Biochemist: The target is a DUF1659 domain-containing protein from Bacillota: MAGWGGDFMAVDAIPVTSVLVARFAVGLDGEGNPVFRTRRWSNVKPEAADQAVYDAALALAGLQVHPLNAVQRQVTSELVEA

The starting nanobody is: EVQLLESGGGEVQPGGSLRLSCAASGFTFSLYAMSWYRQAPGKQREWVSIILILGSTFYAESVKGRFTISRDNAKNTLYLQMSSLRAEDTAVYYCARYEQPDEDEYYSRADYWGQGTLVTVKP

Predicted structure:
Amino acid sequence: MAGWGGDFMAVDAIPVTSVLVARFAVGLDGEGNPVFRTRRWSNVKPEAADQAVYDAALALAGLQVHPLNAVQRQVTSELVEA
Amino acid sequence: EVQLLESGGGEVQPGGSLRLSCAASGFTFSLYAMSWYRQAPGKQREWVSIILILGSTFYAESVKGRFTISRDNAKNTLYLQMSSLRAEDTAVYYCARYEQPDEDEYYSRADYWGQGTLVTVKP
């Protein structure tokens, strides 16, 4: 009915890579401007739960002195016809 | 559009307390570091405090131990609890949001500011 709805092609997104990205505050100037640095860990299993990845980032952050500011997960997926 | 709206300013006696609020809208508040700045008449704006995305806090030396920054991500609100106020704390207080460019190392700067709320500590 809708002009773009009801399409019948099935497309699957198959995750193929997953990267844990953590951003740390490594400095703060006297004007309140922080400096951030990113750490990346490759080869996170694409199927790992987001909570497990987040918990791993917190554990890794605890091994160093810079405050952790952000945790991200980059996922690359292959789009394929079913 | 990004909007930051401060409130809670007013007149207070020395030694008194105030709580400032900054209502944020137009962006995903929880994904940004936030800070308070202040500007007294005739002076340059100075940094007061910052709270990072995951809750770490830092303070200018002049307010350490007297001010507490906090955030409530569910309410999209930044707070500044001020206590033991002194005449030199009299200023317009501004809420600020920091930019978050997609770079591996960057020097973050405030990119949006509120209009400010006046705090007057009586002599």
């Amino acid at each position: 009915m809708a002009g773009w709805g009801g399409d019948f092609m099935a497309v699957d997104a198959i995750p193929v890579t997953s990267v844990l990205v953590a951003r740390f505050a490594v400095g703060l100037d006297g004007e309140g401007n922080p400096v951030f640095r990113t750490r990346r860990w490759s080869n996170v299993k694409p199927e790992a739960a987001d909570q497990a990845v987040y918990d791993a980032a917190l554990a890794l952050a605890g091994l160093q002195v810079h405050p952790l500011n952000a945790v991200q997960r980059q996922v690359t997926s292959e789009l394929v016809e079913a | 559009e990004v909007q930051l709206l401060e409130s809670g300013g007013g007149e207070v006696q020395p030694g008194g307390s105030l709580r400032l609020s900054c209502a944020a809208s137009g962006f995903t508040f929880s994904l940004y570091a936030m800070s308070w700045y202040r500007q007294a008449p005739g002076k340059q704006r100075e940094w007061v405090s910052i709270i990072l995305i995951l809750g770490s806090t830092f303070y200018a030396e002049s307010v350490k131990g007297r001010f507490t920054i906090s955030r409530d991500n569910a309410k999209n609100t930044l707070y500044l609890q001020m206590s033991s106020l002194r005449a030199e704390d009299t200023a317009v207080y501004y809420c600020a949001r920091y930019e978050q460019p997609d770079e591996d190392e960057y020097y973050s700067r405030a990119d949006y500011w509120g209009q400010g709320t006046l705090v007057t500590v009586k002599p």

How does it sit, numbering each chain sequentially?

Structural biologist: The structures and binding effects here are all computed, not measured. The binder's CDR3 runs along a target strand, with D104, Y106 and S108 pairing backbone to backbone with target T38, F36 and P34. Its acidic side chains meet target R23, R37 and R40. CDR2 lies against target P67 to N69, while framework Y37 and W47 reach the turn around target E31.

Biochemist: What does Y106→W in CDR3 do?

Structural biologist: It is predicted to impair binding. Tyrosine pairs with the backbone of target F36 and rests against that residue. The larger ring may fit poorly, but the mutant has no reliable pose to confirm this.

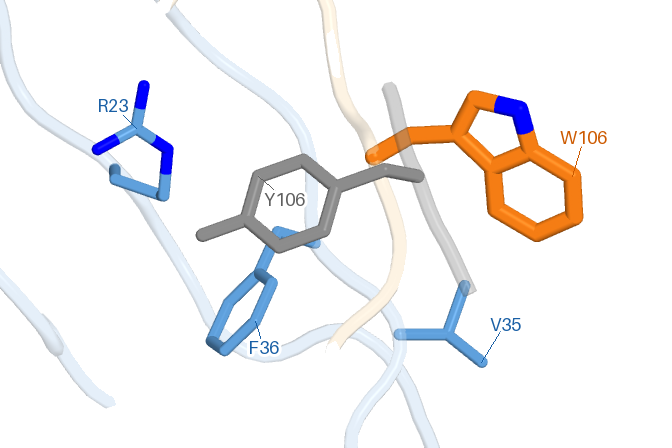
Y106→W beside target R23, V35 and F36, with the old side chain gray, the new one orange and target residues blue. The close-ups each come from a single predicted structure, whose polar contacts are dashed; only those that persist from model to model count as bonds in the text.

Biochemist: And D102→N, in the same loop?

Structural biologist: That is inferior to the start by the score. Aspartate forms a salt bridge with target R23, which a neutral amide cannot do. Lost charge is a plausible cause, though the mutant's placement is uncertain.

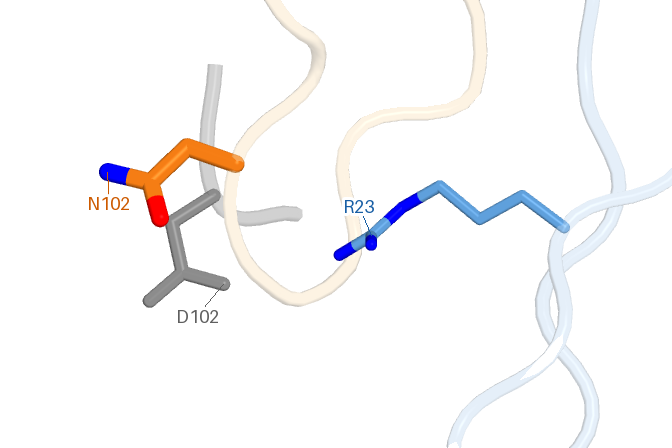
D102→N beside target R23.

Biochemist: What about its neighbor, P101→K?

Structural biologist: This swap is predicted to improve binding, and the mutant becomes the current lead. Both residues only graze target R23. Binder E105 gains contact with target V35, while binder E103 loses a hydrogen bond to R23, so the contacts offer no clear explanation.

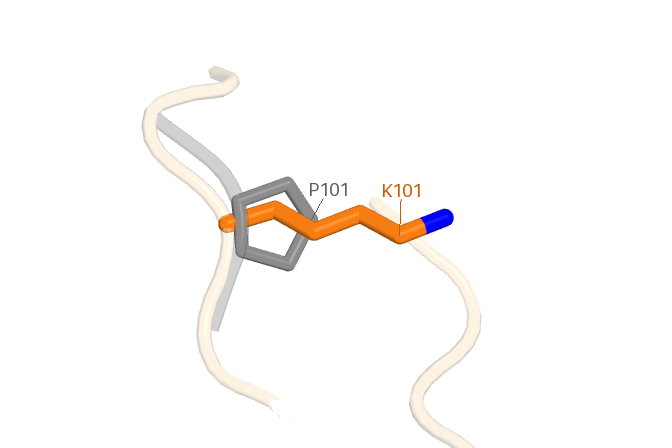
P101→K, with no target residue close enough to draw.

Biochemist: How does D104→E in CDR3 compare?

Structural biologist: It is level with the current lead by the score, so aspartate stays. Either acid keeps the backbone hydrogen bonds to target T38 and the salt bridge to target R40. The extra length seems tolerated.

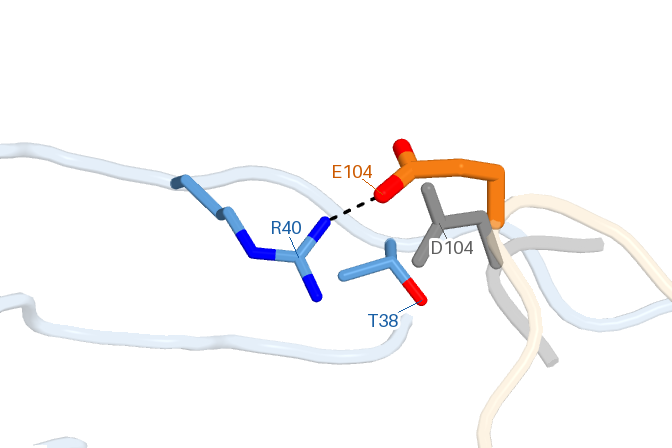
D104→E beside target T38 and R40.

Biochemist: And S108→M, further along?

Structural biologist: Methionine is predicted to impair binding. It preserves serine's contacts with target P34 and F36, but binder Y107 loses its hold on target D29 and N33, and binder E105 leaves target V35. The added bulk may disturb its neighbors.

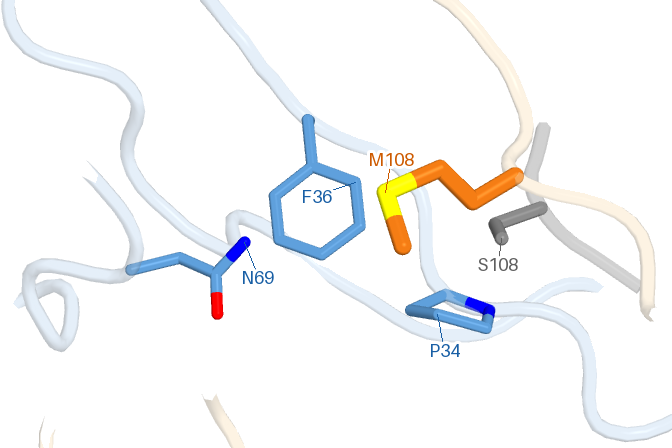
S108→M beside target P34, F36 and N69.

Biochemist: What happens with Y98→N, at the base of CDR3?

Structural biologist: Predicted binding is essentially unchanged, and tyrosine stays. It hydrogen-bonds to the backbone of target G32 and lies against G32 and P34, which asparagine scarcely reaches. Those contacts appear dispensable.

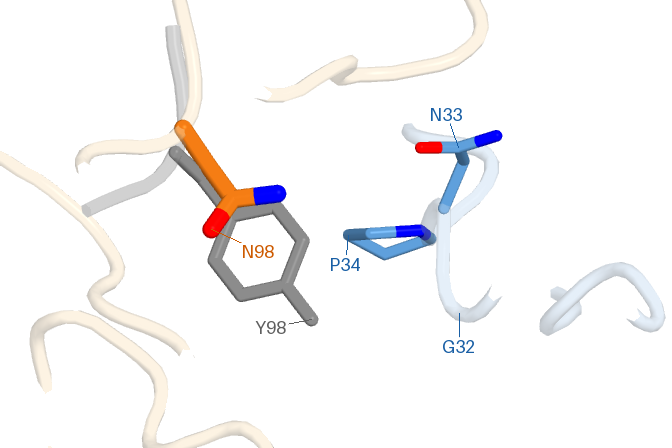
Y98→N beside target G32, N33 and P34.

Biochemist: What about Y107→R in CDR3?

Structural biologist: It is superior by the score and becomes the current lead. Tyrosine's hydrogen bond to target D29 gives way to a salt bridge. Arginine also bonds to the backbone of target N33 while staying against N33 and V35. A long, positive side chain probably suits this acidic spot.

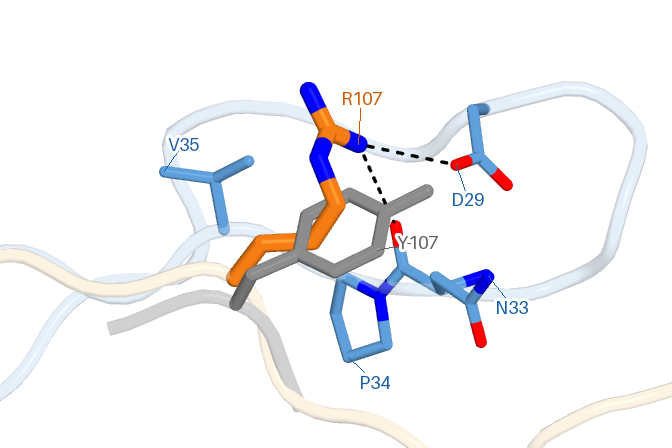
Y107→R beside target D29, N33, P34 and V35.

Biochemist: And next door, Y106→E?

Structural biologist: That is predicted to impair binding severely. No dependable pose emerges, but a charged carboxylate is presumably a poor substitute for an aromatic ring against target F36.

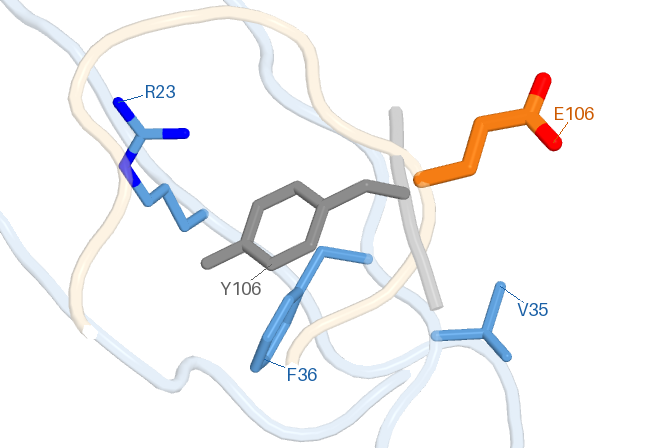
Y106→E beside target R23, V35 and F36.

Biochemist: In CDR2, what does F58→T do?

Structural biologist: It makes little difference by the score, so phenylalanine stays. The ring touches target L28 and P67, whereas threonine reaches only L28. Binder L52 gains contact with target N69, which may compensate.

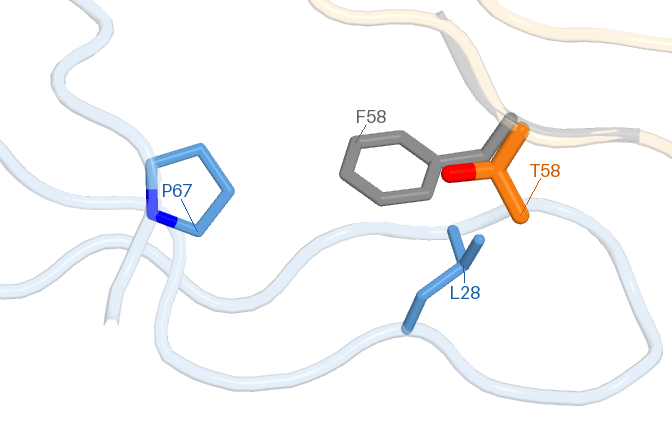
F58→T beside target L28 and P67.

Biochemist: And L52→N, also in CDR2?

Structural biologist: The mutant is far inferior by the score. In the current lead, leucine rests on target F36. A polar amide probably suits that greasy surface badly, although this mutant cannot be placed with confidence.

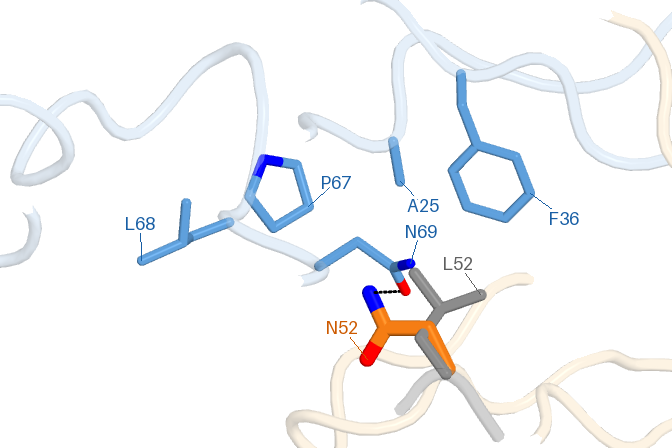
L52→N beside target A25, F36, P67, L68 and N69.

Biochemist: Back in CDR3, how does Y106→L fare?

Structural biologist: Leucine is predicted to impair binding greatly. It retains the backbone pairing and contact with target F36, though binder D104 loses part of its grip on target T38 amid other shifts. Taken with tryptophan and glutamate, this suggests that the site favors tyrosine's particular size and shape, beyond mere hydrophobicity.

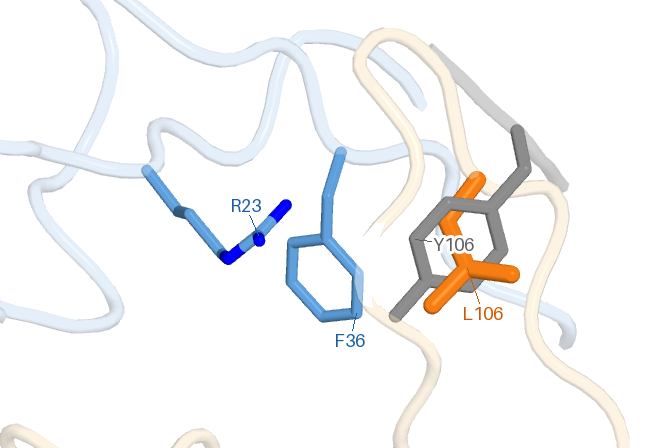
Y106→L beside target R23 and F36.

Biochemist: What about D104→L?

Structural biologist: Predicted binding holds about steady, and aspartate is kept. Leucine gives up the salt bridge to target R40 but maintains the backbone bonds and packing with target T38. Since glutamate is tolerated too, the backbone probably matters more here than the charge.

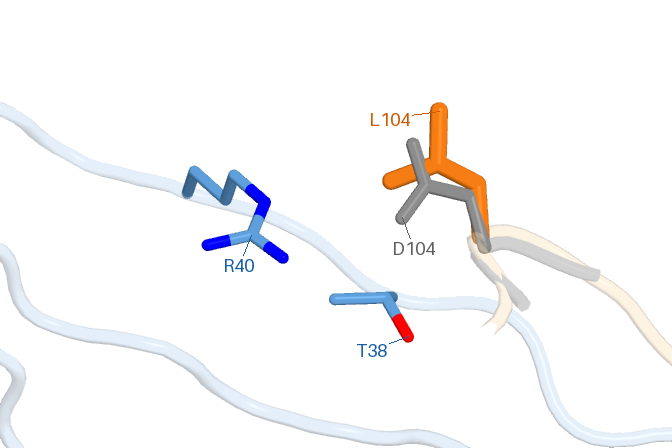
D104→L beside target T38 and R40.

Biochemist: And A33→V, in CDR1?

Structural biologist: Valine is predicted to improve binding, making this the current lead. Alanine has no consistent target contact, while valine reaches target F36, and binder I50 gains contact with target L28. The extra methyl groups seem to fill a small hydrophobic gap.

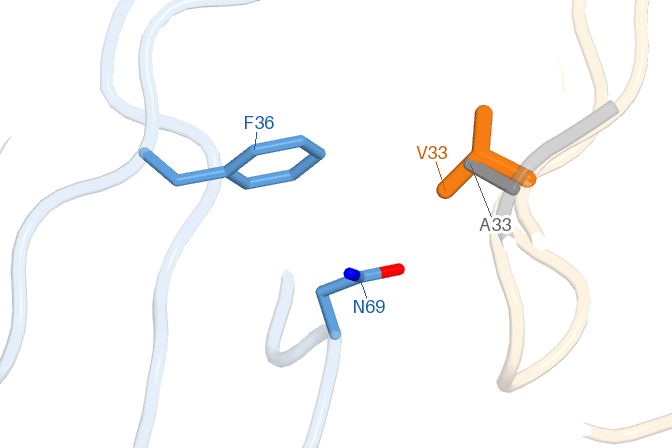
A33→V beside target F36 and N69.

Biochemist: What does L52→F do in that background?

Structural biologist: By the score, it is inferior. Leucine now only brushes target A25, F36, P67 and N69, whereas phenylalanine presses on target A25, P34, F36 and N69. More contact need not mean a better fit, and the ring may crowd the site.

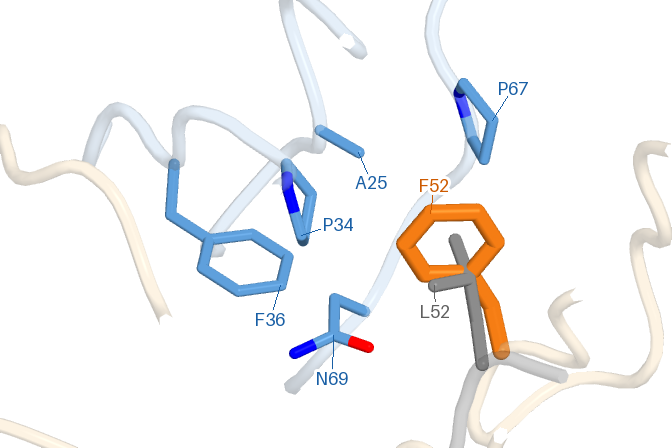
L52→F beside target A25, P34, F36, P67 and N69.

Biochemist: And V33→F, in CDR1?

Structural biologist: This swap is predicted to impair binding. The ring touches target P34 as well as F36, but binder I50 and E105 lose contact with target L28 and V35, respectively. If alanine underfills this space, phenylalanine probably overfills it.

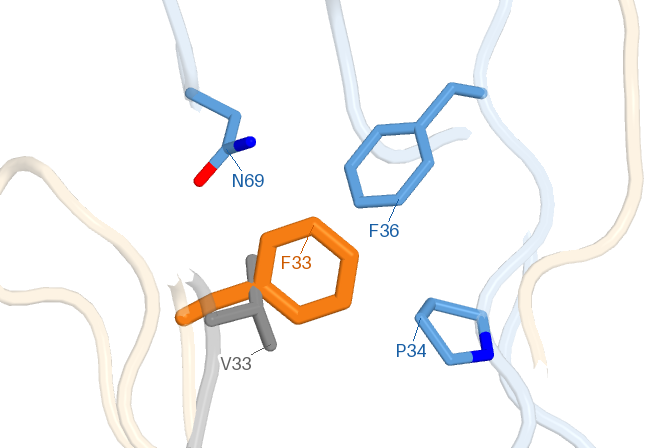
V33→F beside target P34, F36 and N69.

Biochemist: How about Y98→D, in CDR3?

Structural biologist: It is far inferior by the score. Tyrosine's contacts with target G32 and P34 vanish, and aspartate merely skims target F36. Binder Y37 and W47 also lose contact with target E31, and W47 with target L28. Because asparagine is tolerated, the likely problem is negative charge near the target's acidic turn.

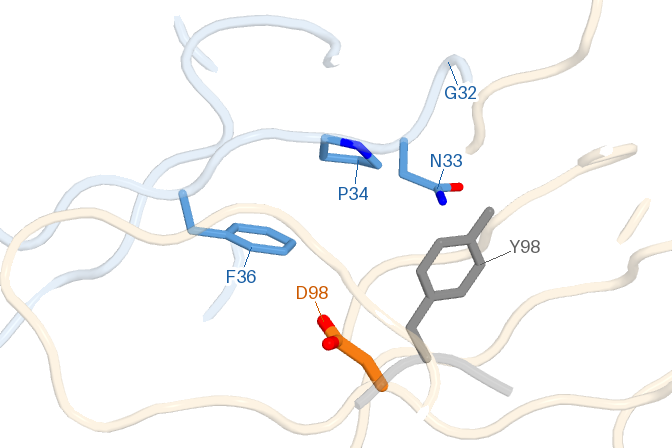
Y98→D beside target G32, N33, P34 and F36.

Biochemist: Which design ranks highest overall?

Structural biologist: The one carrying A33→V/P101→K/Y107→R, which is far superior to the start by the score, with moderate confidence in its modelled interface. Its sequence is: EVQLLESGGGEVQPGGSLRLSCAASGFTFSLYVMSWYRQAPGKQREWVSIILILGSTFYAESVKGRFTISRDNAKNTLYLQMSSLRAEDTAVYYCARYEQKDEDEYRSRADYWGQGTLVTVKP

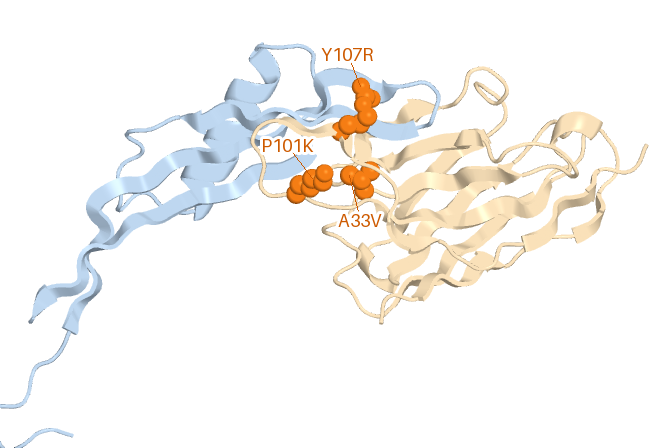
The whole final complex, with the target pale blue, the binder pale orange and the side chains that differ from the start as orange spheres.

Biochemist: So what does this target want from a binder?

Structural biologist: The predictions favor a CDR3 whose backbone pairs with target P34, F36 and T38, with well-sized side chains around F36. On the binder, that means tyrosine at 106, valine at 33, leucine at 52 and a small serine at 108. They also favor an acid at binder 102 facing target R23, and arginine at binder 107 facing target D29. Lysine outranks proline at binder 101, for unclear reasons.

Binder positions 58 and 104 look more forgiving, and 98 accepts a neutral amide. The predictions argue against extra bulk at 33, 52 or 108 beyond those preferred residues, a polar amide at 52, losing the charge at 102, replacing the tyrosine at 106, and putting an acid at 98.